# Fitting a nanobody to a helix-turn-helix domain-containing protein

How does a binder cover greasy side chains when charged ones sit right beside them? That is the problem posed by this site on a helix-turn-helix domain-containing protein from Enterobacterales. Its strands present isoleucine, phenylalanine and cysteine, while its loops carry aspartates, which are costly to take out of water without a polar partner.

The target sequence: MKVSTQNLTNKDDIRLIRDFISQNRGGKEVIARILEAYGFTTRITLCKQLGVSQSTMANRYARDTFPADWVIVCHLETGVSLIWLSTGVGSKFVDGRDDQSVHLKRIDITNGNLTPQNDALVDISTIPEGLHSPFILTSDKTTYLADSYDGELVDGLWFIEIDGIASVRELYRFPARRVRIENGKASFECQLDDIKILGKIISQTIFF

The starting nanobody: EVQLVESGGGLVQAGGSLRLSCVASGITSSSDSMAWYRQPPGNERDWVATILKDSTTYADSVKGRFTVSRDNAKNTLYLQMNSLEPEDTATYYCWDIYRSIWGQGTLVTVSS

Here is the predicted structure of the unmutated complex.
């Protein structure tokens, strides 16, 4: 059966929350996440924050009931995600407010030579999952996200070195270990062994 | 300024041979990565051969008939063309891979 690929993250998250509410369970885990969101270590401090009695807290904790009212208040006071508070799934913050940035090495290509630059601070949301050792590569007016690579060459955009000269080129692999190299103006072929792979290009940004 | 000048073209009978030259002027050192192209009448430029520091690569249509060589002392790239066929009729260009610089071309006509 063919399954349509849709962006149903919001619908999937709502369905998960409805399941927790209807079962009226998981409250212990939710209370723990509420404590984490406020930065508290005790439920007594949470009682003071929420304006509830210790007996109310103890009863809800012991019964493991889903505390939807406390989730709402915690979200409004801390800005922590309703979905994360309710389910533990996803990011604590949807707006990227905390440590949503990473430092990546940055390398500039000028006239085929590589020059290290100061690290780039990059929003982690722009970095696909599953990369080995990502880095930023700049050439002319183009910025690339690149990743270390130790596999076989396949068709695509690559950071390579030929005769000691570094560049970003689109490559096409042919039988008998031949490679066609394109730069938009012309193409040529060489042997696969003539190419030193320095990285796989993951994305690019072009300024006009 | 860097300029590439091709020479050695002309009219030749099928089965004959011709040697093209490409002289680089203006910049002396980083000419290790060069290519030959040809443009048949009314068609687009086609890649013919690549010469790198340690290797050469040829298009299937010319392999075994054409040989690329270099004289670094003269900053000159050569294309030796043997067993020429009418289909080899084209304007031949040399090209600096990294500077993306073309020569003006030299016409080769192979008559049947």
């Amino acid at each position: 059966m063919k399954v349509s690929t849709q962006n149903l993250t919001n619908k999937d998250d709502i369905r998960l929350i409805r399941d927790f509410i209807s079962q009226n369970r998981g409250g212990k885990e939710v209370i723990a996440r509420i404590l984490e969101a406020y930065g508290f270590t005790t439920r007594i401090t949470l009682c003071k924050q929420l304006g509830v009695s210790q007996s109310t807290m103890a009863n809800r904790y012991a019964r493991d009931t889903f505390p939807a009212d406390w989730v709402i208040v915690c979200h409004l006071e801390t800005g922590v995600s309703l979905i994360w508070l309710s389910t533990g799934v996803g990011s604590k913050f949807v707006d990227g407010r905390d440590d949503q940035s990473v430092h990546l090495k940055r390398i500039d290509i000028t006239n085929g030579n590589l020059t290290p630059q100061n690290d780039a601070l990059v929003d982690i949301s722009t970095i696909p999952e599953g990369l080995h050792s990502p880095f930023i590569l700049t050439s002319d007016k183009t910025t690339y996200l690149a990743d270390s690579y130790d596999g076989e060459l396949v068709d695509g955009l690559w950071f390579i070195e030929i005769d000691g000269i570094a560049s970003v080129r689109e490559l096409y692999r042919f039988p008998a270990r031949r490679v066609r190299i394109e730069n938009g103006k012309a193409s040529f072929e060489c042997q696969l062994d003539d190419i030193k792979i320095l990285g796989k290009i993951i994305s690019q940004t072009i300024f006009f | 300024e860097v300029q590439l000048v091709e020479s050695g073209g002309g009219l030749v009978q099928a089965g004959g041979s011709l040697r093209l030259s490409c002289v680089a002027s203006g910049i002396t050192s980083s000419s290790d990565s060069m290519a030959w192209y040809r443009q048949p009448p009314g068609n687009e430029r086609d890649w013919v051969a690549t010469i790198l520091k340690d290797s050469t690569t040829y298009a299937d249509s010319v392999k075994g008939r054409f040989t690329v060589s270099r004289d670094n002392a003269k900053n000159t790239l050569y294309l030796q063309m043997n067993s020429l066929e009418p289909e080899d009729t084209a304007t031949y260009y040399c090209w600096d891979i990294y500077r993306s610089i073309w020569g003006q071309g030299t016409l080769v006509t192979v008559s049947s």

Residues are numbered sequentially along each chain, without an antibody numbering scheme. All structures and binding outcomes here come from computation, and none has been measured.

At the start, the binder's Trp47, Thr50, Trp95 and Ile97 gather around target Phe188, while its CDR2 loop reaches target Asp163 and Asp194. Each mutant is made from the best design so far, called the parent, and compared with it.

1. S55H, in CDR2, has a negative predicted effect. The binder's Ser55 hydrogen-bonds to target Asp194, whereas histidine rests against that residue and Gln191 without making the bond. In this parent, the added packing apparently does not pay for the loss, so serine stays.

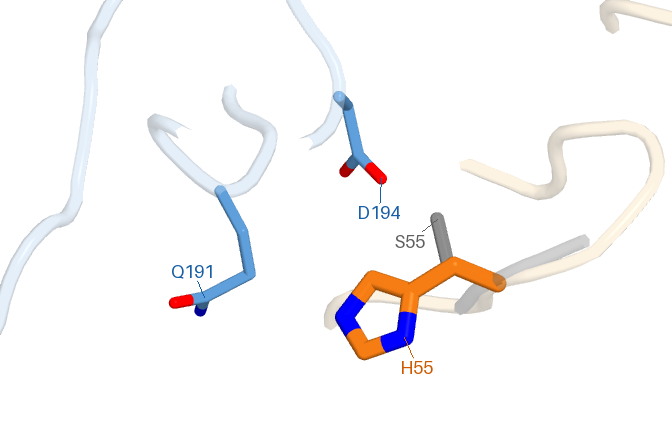
S55H beside target Gln191 and Asp194, with the old side chain in gray, the new one in orange and target residues in blue. These views use one predicted model apiece and draw its polar contacts as dashes; the text follows the consensus of the predictions, so the two can differ.

2. For L52H, also in CDR2, the predicted effect is strongly negative. The parent's Leu52 lies against target Ile162, Asp163 and Asp194, but the mutant cannot be placed on the target with confidence. A flat, polar ring may be a poor replacement for an aliphatic chain here.

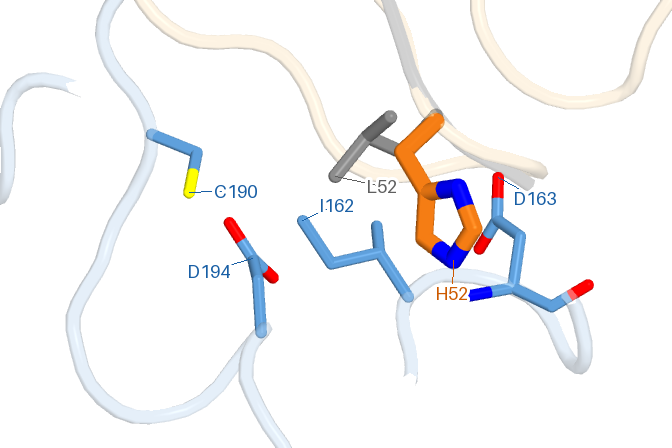
L52H overlaid on the parent's pose, with target Ile162, Asp163, Cys190 and Asp194.

3. D54K reverses a charge in CDR2, and the predicted effect is positive. Neither side chain makes a steady target contact at this stage, so a plausible reason is longer-range attraction to an acidic surface. In CDR3, the binder's Tyr98 also trades its hydrogen bond to the backbone of target Ile162 for bonds to the backbone of target Asn111 and Gly112. This mutant becomes the parent.

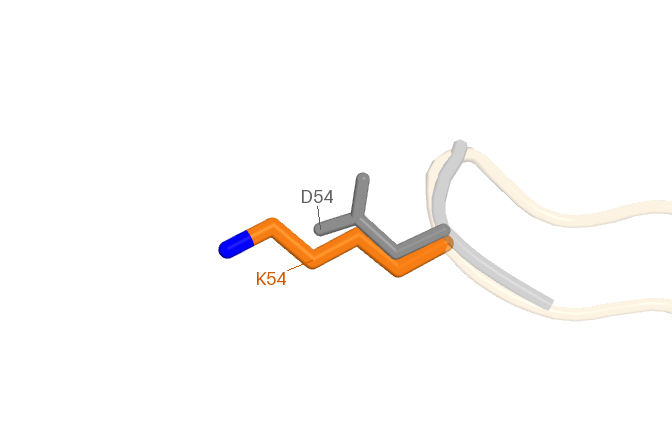
D54K, with no target residue near enough to be drawn.

4. With S55Y, the predicted effect is strongly negative. The parent's serine bonds to target Asp194, while the tyrosine mutant has no reliable pose to inspect. The long aromatic side chain may be too much for this spot in CDR2.

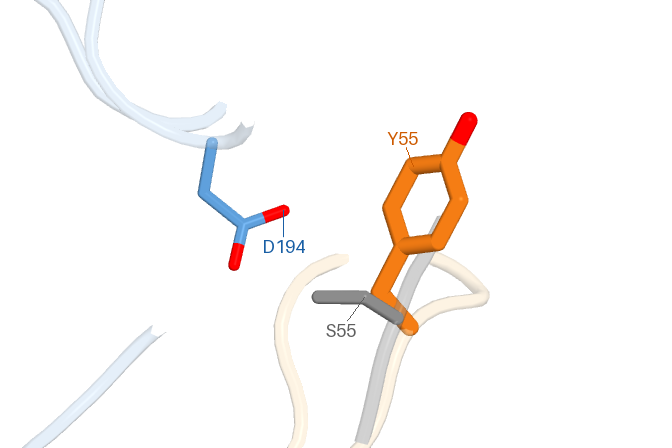
S55Y superimposed on the parent's pose, next to target Asp194.

5. K53R keeps a positive charge in CDR2 and has a negative predicted effect. Like lysine, arginine touches target Asp163 and bonds to it through the binder's backbone. It even adds a hydrogen bond to that aspartate's backbone, so the contacts do not explain the result. Lys53 stays.

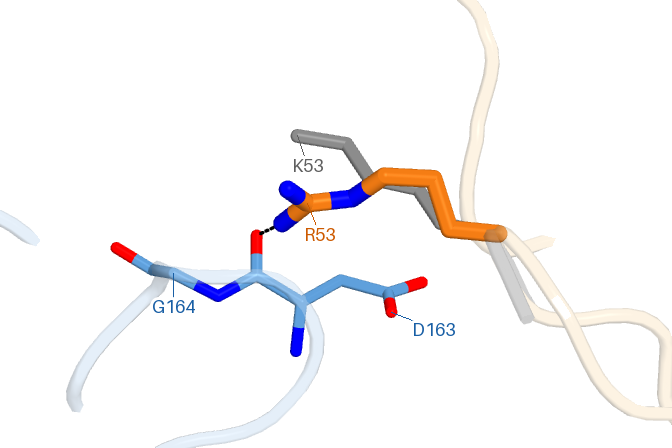
K53R beside target Asp163 and Gly164.

6. S31I+L52Q+K53R spans CDR1 and CDR2, and its predicted effect is strongly negative. In the parent, Ser31 has no lasting target contact, while Leu52 and Lys53 both meet target Asp163. No dependable pose emerges for the mutant. Losing the nonpolar leucine is a reasonable suspect, but this mutant alone cannot separate the substitutions.

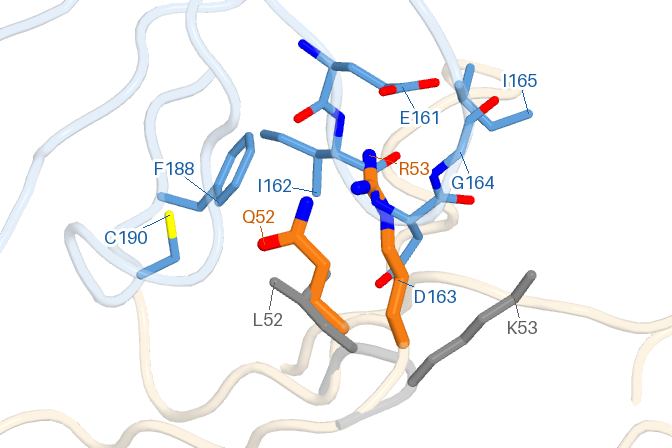
L52Q and K53R laid onto the parent's pose, with target residues including Ile162, Asp163, Phe188 and Cys190.

7. The predicted effect of S33Q+T57I+Y58L is negative. In CDR1, Ser33's hydrogen bond to target Asp163 gives way to one from glutamine to the backbone of target Ile162. In CDR2, position 57 shifts from target Glu189 and Cys190 to Cys190 and Gln191, and position 58 loses its glancing contact with target Arg178. The binder's Leu52 also leaves target Asp163, and its Trp95 leaves target Phe188. Any of these changes could contribute, and the parent stands.

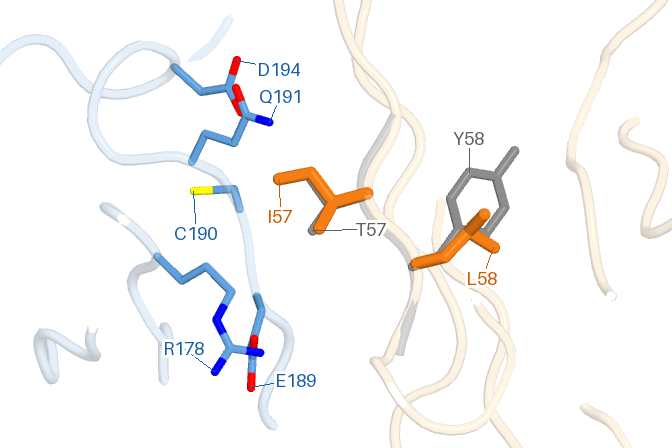
T57I and Y58L with target Arg178, Glu189, Cys190, Gln191 and Asp194.

8. S55G+T57R+Y58Q, all in CDR2, gives a strongly negative predicted effect. The original residues bond to target Asp194, lie along target Glu189 and Cys190, and graze target Arg178, respectively. The mutant's placement is too uncertain to assign new contacts. Glycine cannot supply serine's hydroxyl, though the other substitutions may matter as much.

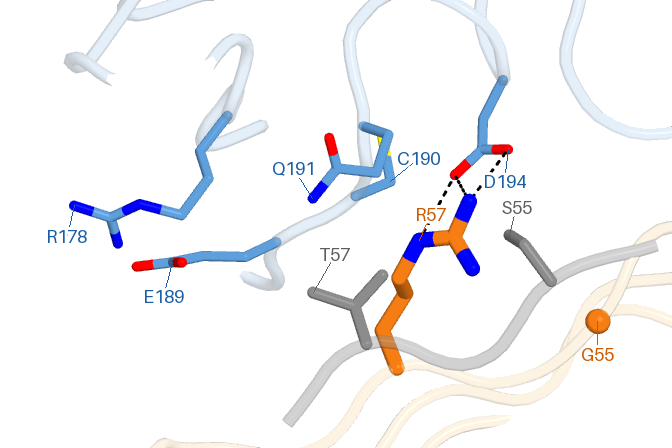
T57R and S55G with target Arg178, Glu189, Cys190, Gln191 and Asp194.

9. L52Q on its own has a strongly negative predicted effect. Where leucine sat against target Ile162 and the nearby aspartates, glutamine yields no trustworthy arrangement. The side chains are similar in size, which suggests that polarity is the trouble. This substitution could by itself account for mutant 6.

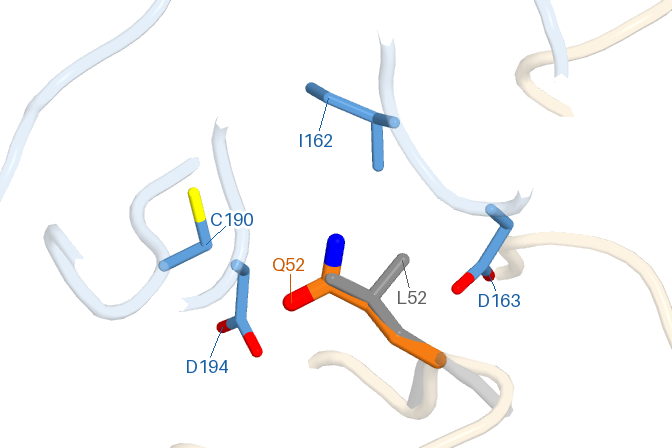
L52Q overlaid on the parent's pose, among target Ile162, Asp163, Cys190 and Asp194.

10. L52F puts an aromatic ring at the same position, and the predicted effect is strongly negative. The model cannot settle on a pose to replace the one in which leucine meets target Ile162. Being hydrophobic is apparently not enough, perhaps because a broad, rigid ring does not fit the space.

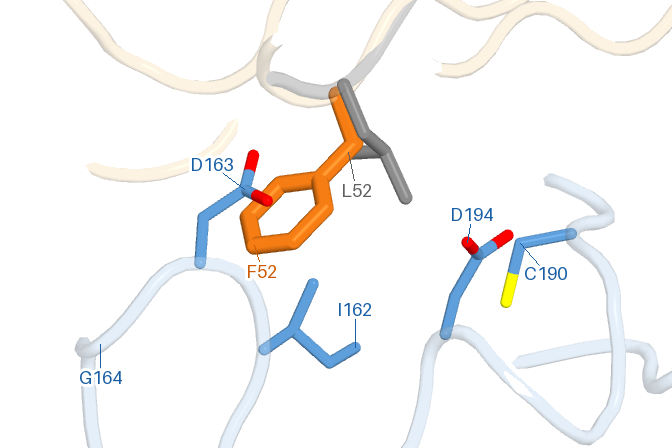
L52F laid onto the parent's pose, with target Ile162, Asp163, Gly164, Cys190 and Asp194.

11. For S55P, the predicted effect is strongly negative. Proline removes the hydroxyl available to target Asp194, lacks a backbone NH and restricts the shape of the loop. With the mutant's pose unresolved, these remain possible causes only.

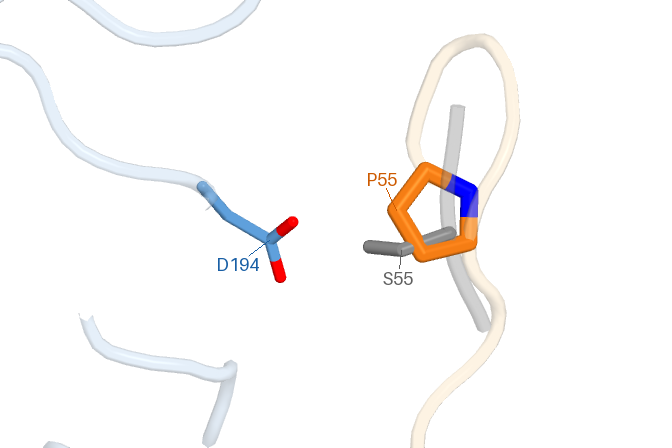
S55P superimposed on the parent's pose, beside target Asp194.

12. L52P carries a strongly negative predicted effect, and no convincing complex emerges. Proline's short ring probably cannot reach across target Ile162, Asp163 and Asp194 as leucine does, and it may distort CDR2. The parent still carries only D54K.

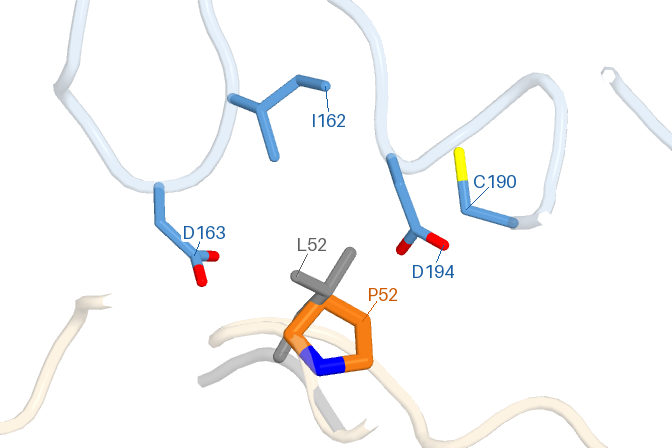
L52P overlaid on the parent's pose, with target Ile162, Asp163, Cys190 and Asp194.

13. S55H, now next to the binder's Lys54, has a positive predicted effect. Histidine again rests on target Gln191 and Asp194, but this time it replaces serine's bond to Asp194 with bonds from both its side chain and its backbone. The binder's Leu52 gains contact with target Cys190, and its Thr57 with target Arg178. Hydrogen bonds from binder Tyr98 to target Gly112 and from binder Ser100 to target Asn183 are lost. Only D54K separates this from mutant 1, so the neighboring residue seems to decide whether histidine helps. This mutant becomes the parent.

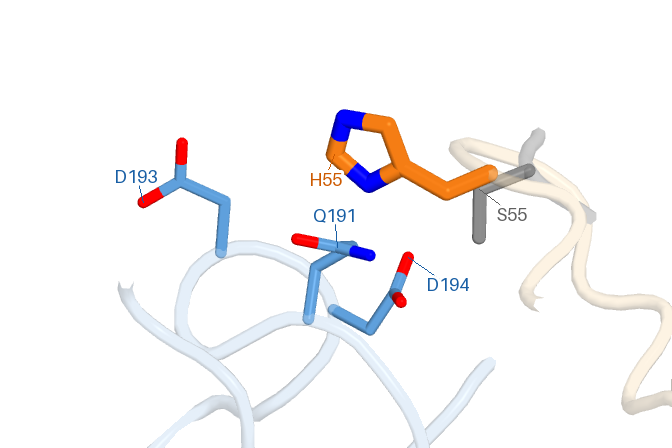
S55H with target Gln191, Asp193 and Asp194.

14. D32K+L52M+Y98T changes each of the CDRs, and the predicted effect is positive. The binder's Lys32 leans on target Asp163, whereas Asp32 had no steady partner. Met52 keeps leucine's contacts with target Ile162, Cys190 and Asp194 but leaves Asp163. Thr98 touches target Ile162 as well as the Ile165 that tyrosine reached. Elsewhere, the backbone bond to target Asp163 passes from binder Lys53 to Ser33, His55 gains a bond to target Asp193, and Thr57 leaves target Arg178. Better charge matching and adaptable nonpolar packing may both help, though no substitution can be credited alone. All three are carried forward.

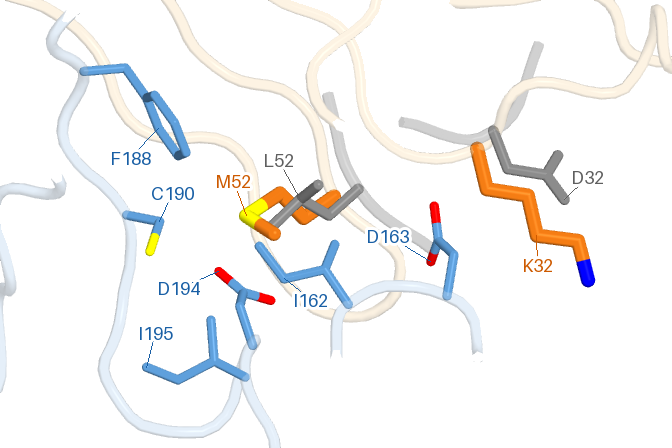
L52M and D32K with target Ile162, Asp163, Phe188, Cys190, Asp194 and Ile195.

15. I97V shortens a CDR3 side chain, and the predicted effect is about neutral. Valine still sits against target Phe188, although the bond from the binder's backbone to target Arg169 disappears. The retained packing may be what matters more here. The parent keeps Ile97.

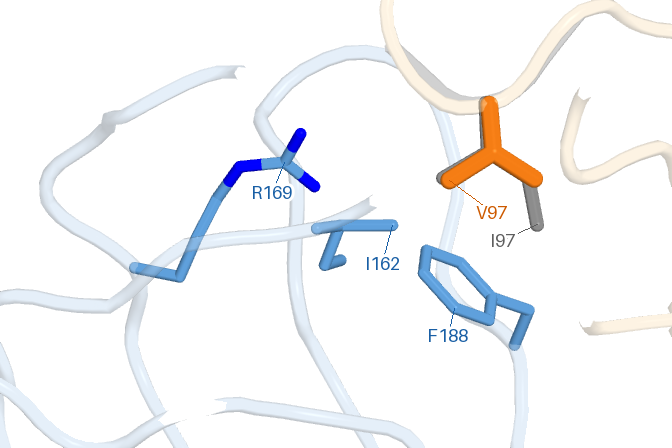
I97V beside target Ile162, Arg169 and Phe188.

The best design overall is mutant 14, which carries D32K+L52M+D54K+S55H+Y98T. Relative to the start, the predicted effect is strongly positive, and the interface is modelled with confidence.

Its sequence: EVQLVESGGGLVQAGGSLRLSCVASGITSSSKSMAWYRQPPGNERDWVATIMKKHTTYADSVKGRFTVSRDNAKNTLYLQMNSLEPEDTATYYCWDITRSIWGQGTLVTVSS

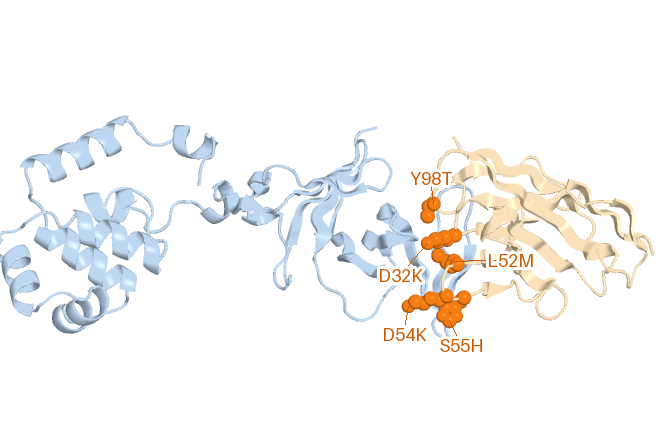
The whole final complex, with the target in pale blue, the binder in pale orange and the side chains that differ from the start as orange spheres.

What does this target want from a binder? The predictions favor a largely nonpolar cover over target Phe188, supplied by binder Trp47, Thr50, Trp95 and Ile97, with valine about as good at 97. The binder's Tyr37 and Thr50 add hydrogen bonds to the target backbone at Ser187 and Glu189, and its Thr98 meets target Ile162 and Ile165. Binder position 52 appears to need a flexible, nonpolar chain against target Ile162 and Cys190: leucine or, in the combination tested, methionine.

Around the target's aspartates, the predictions favor hydrogen-bond donors and positive charge. The binder's Lys32 and Ser33 meet target Asp163, while its Lys54 and His55 end up against target Asp193 and Asp194, with histidine favored only once Lys54 is present. The binder substitutions to avoid, by these predictions, are polar residues, aromatic rings or proline at 52, tyrosine or proline at 55, and arginine in place of Lys53.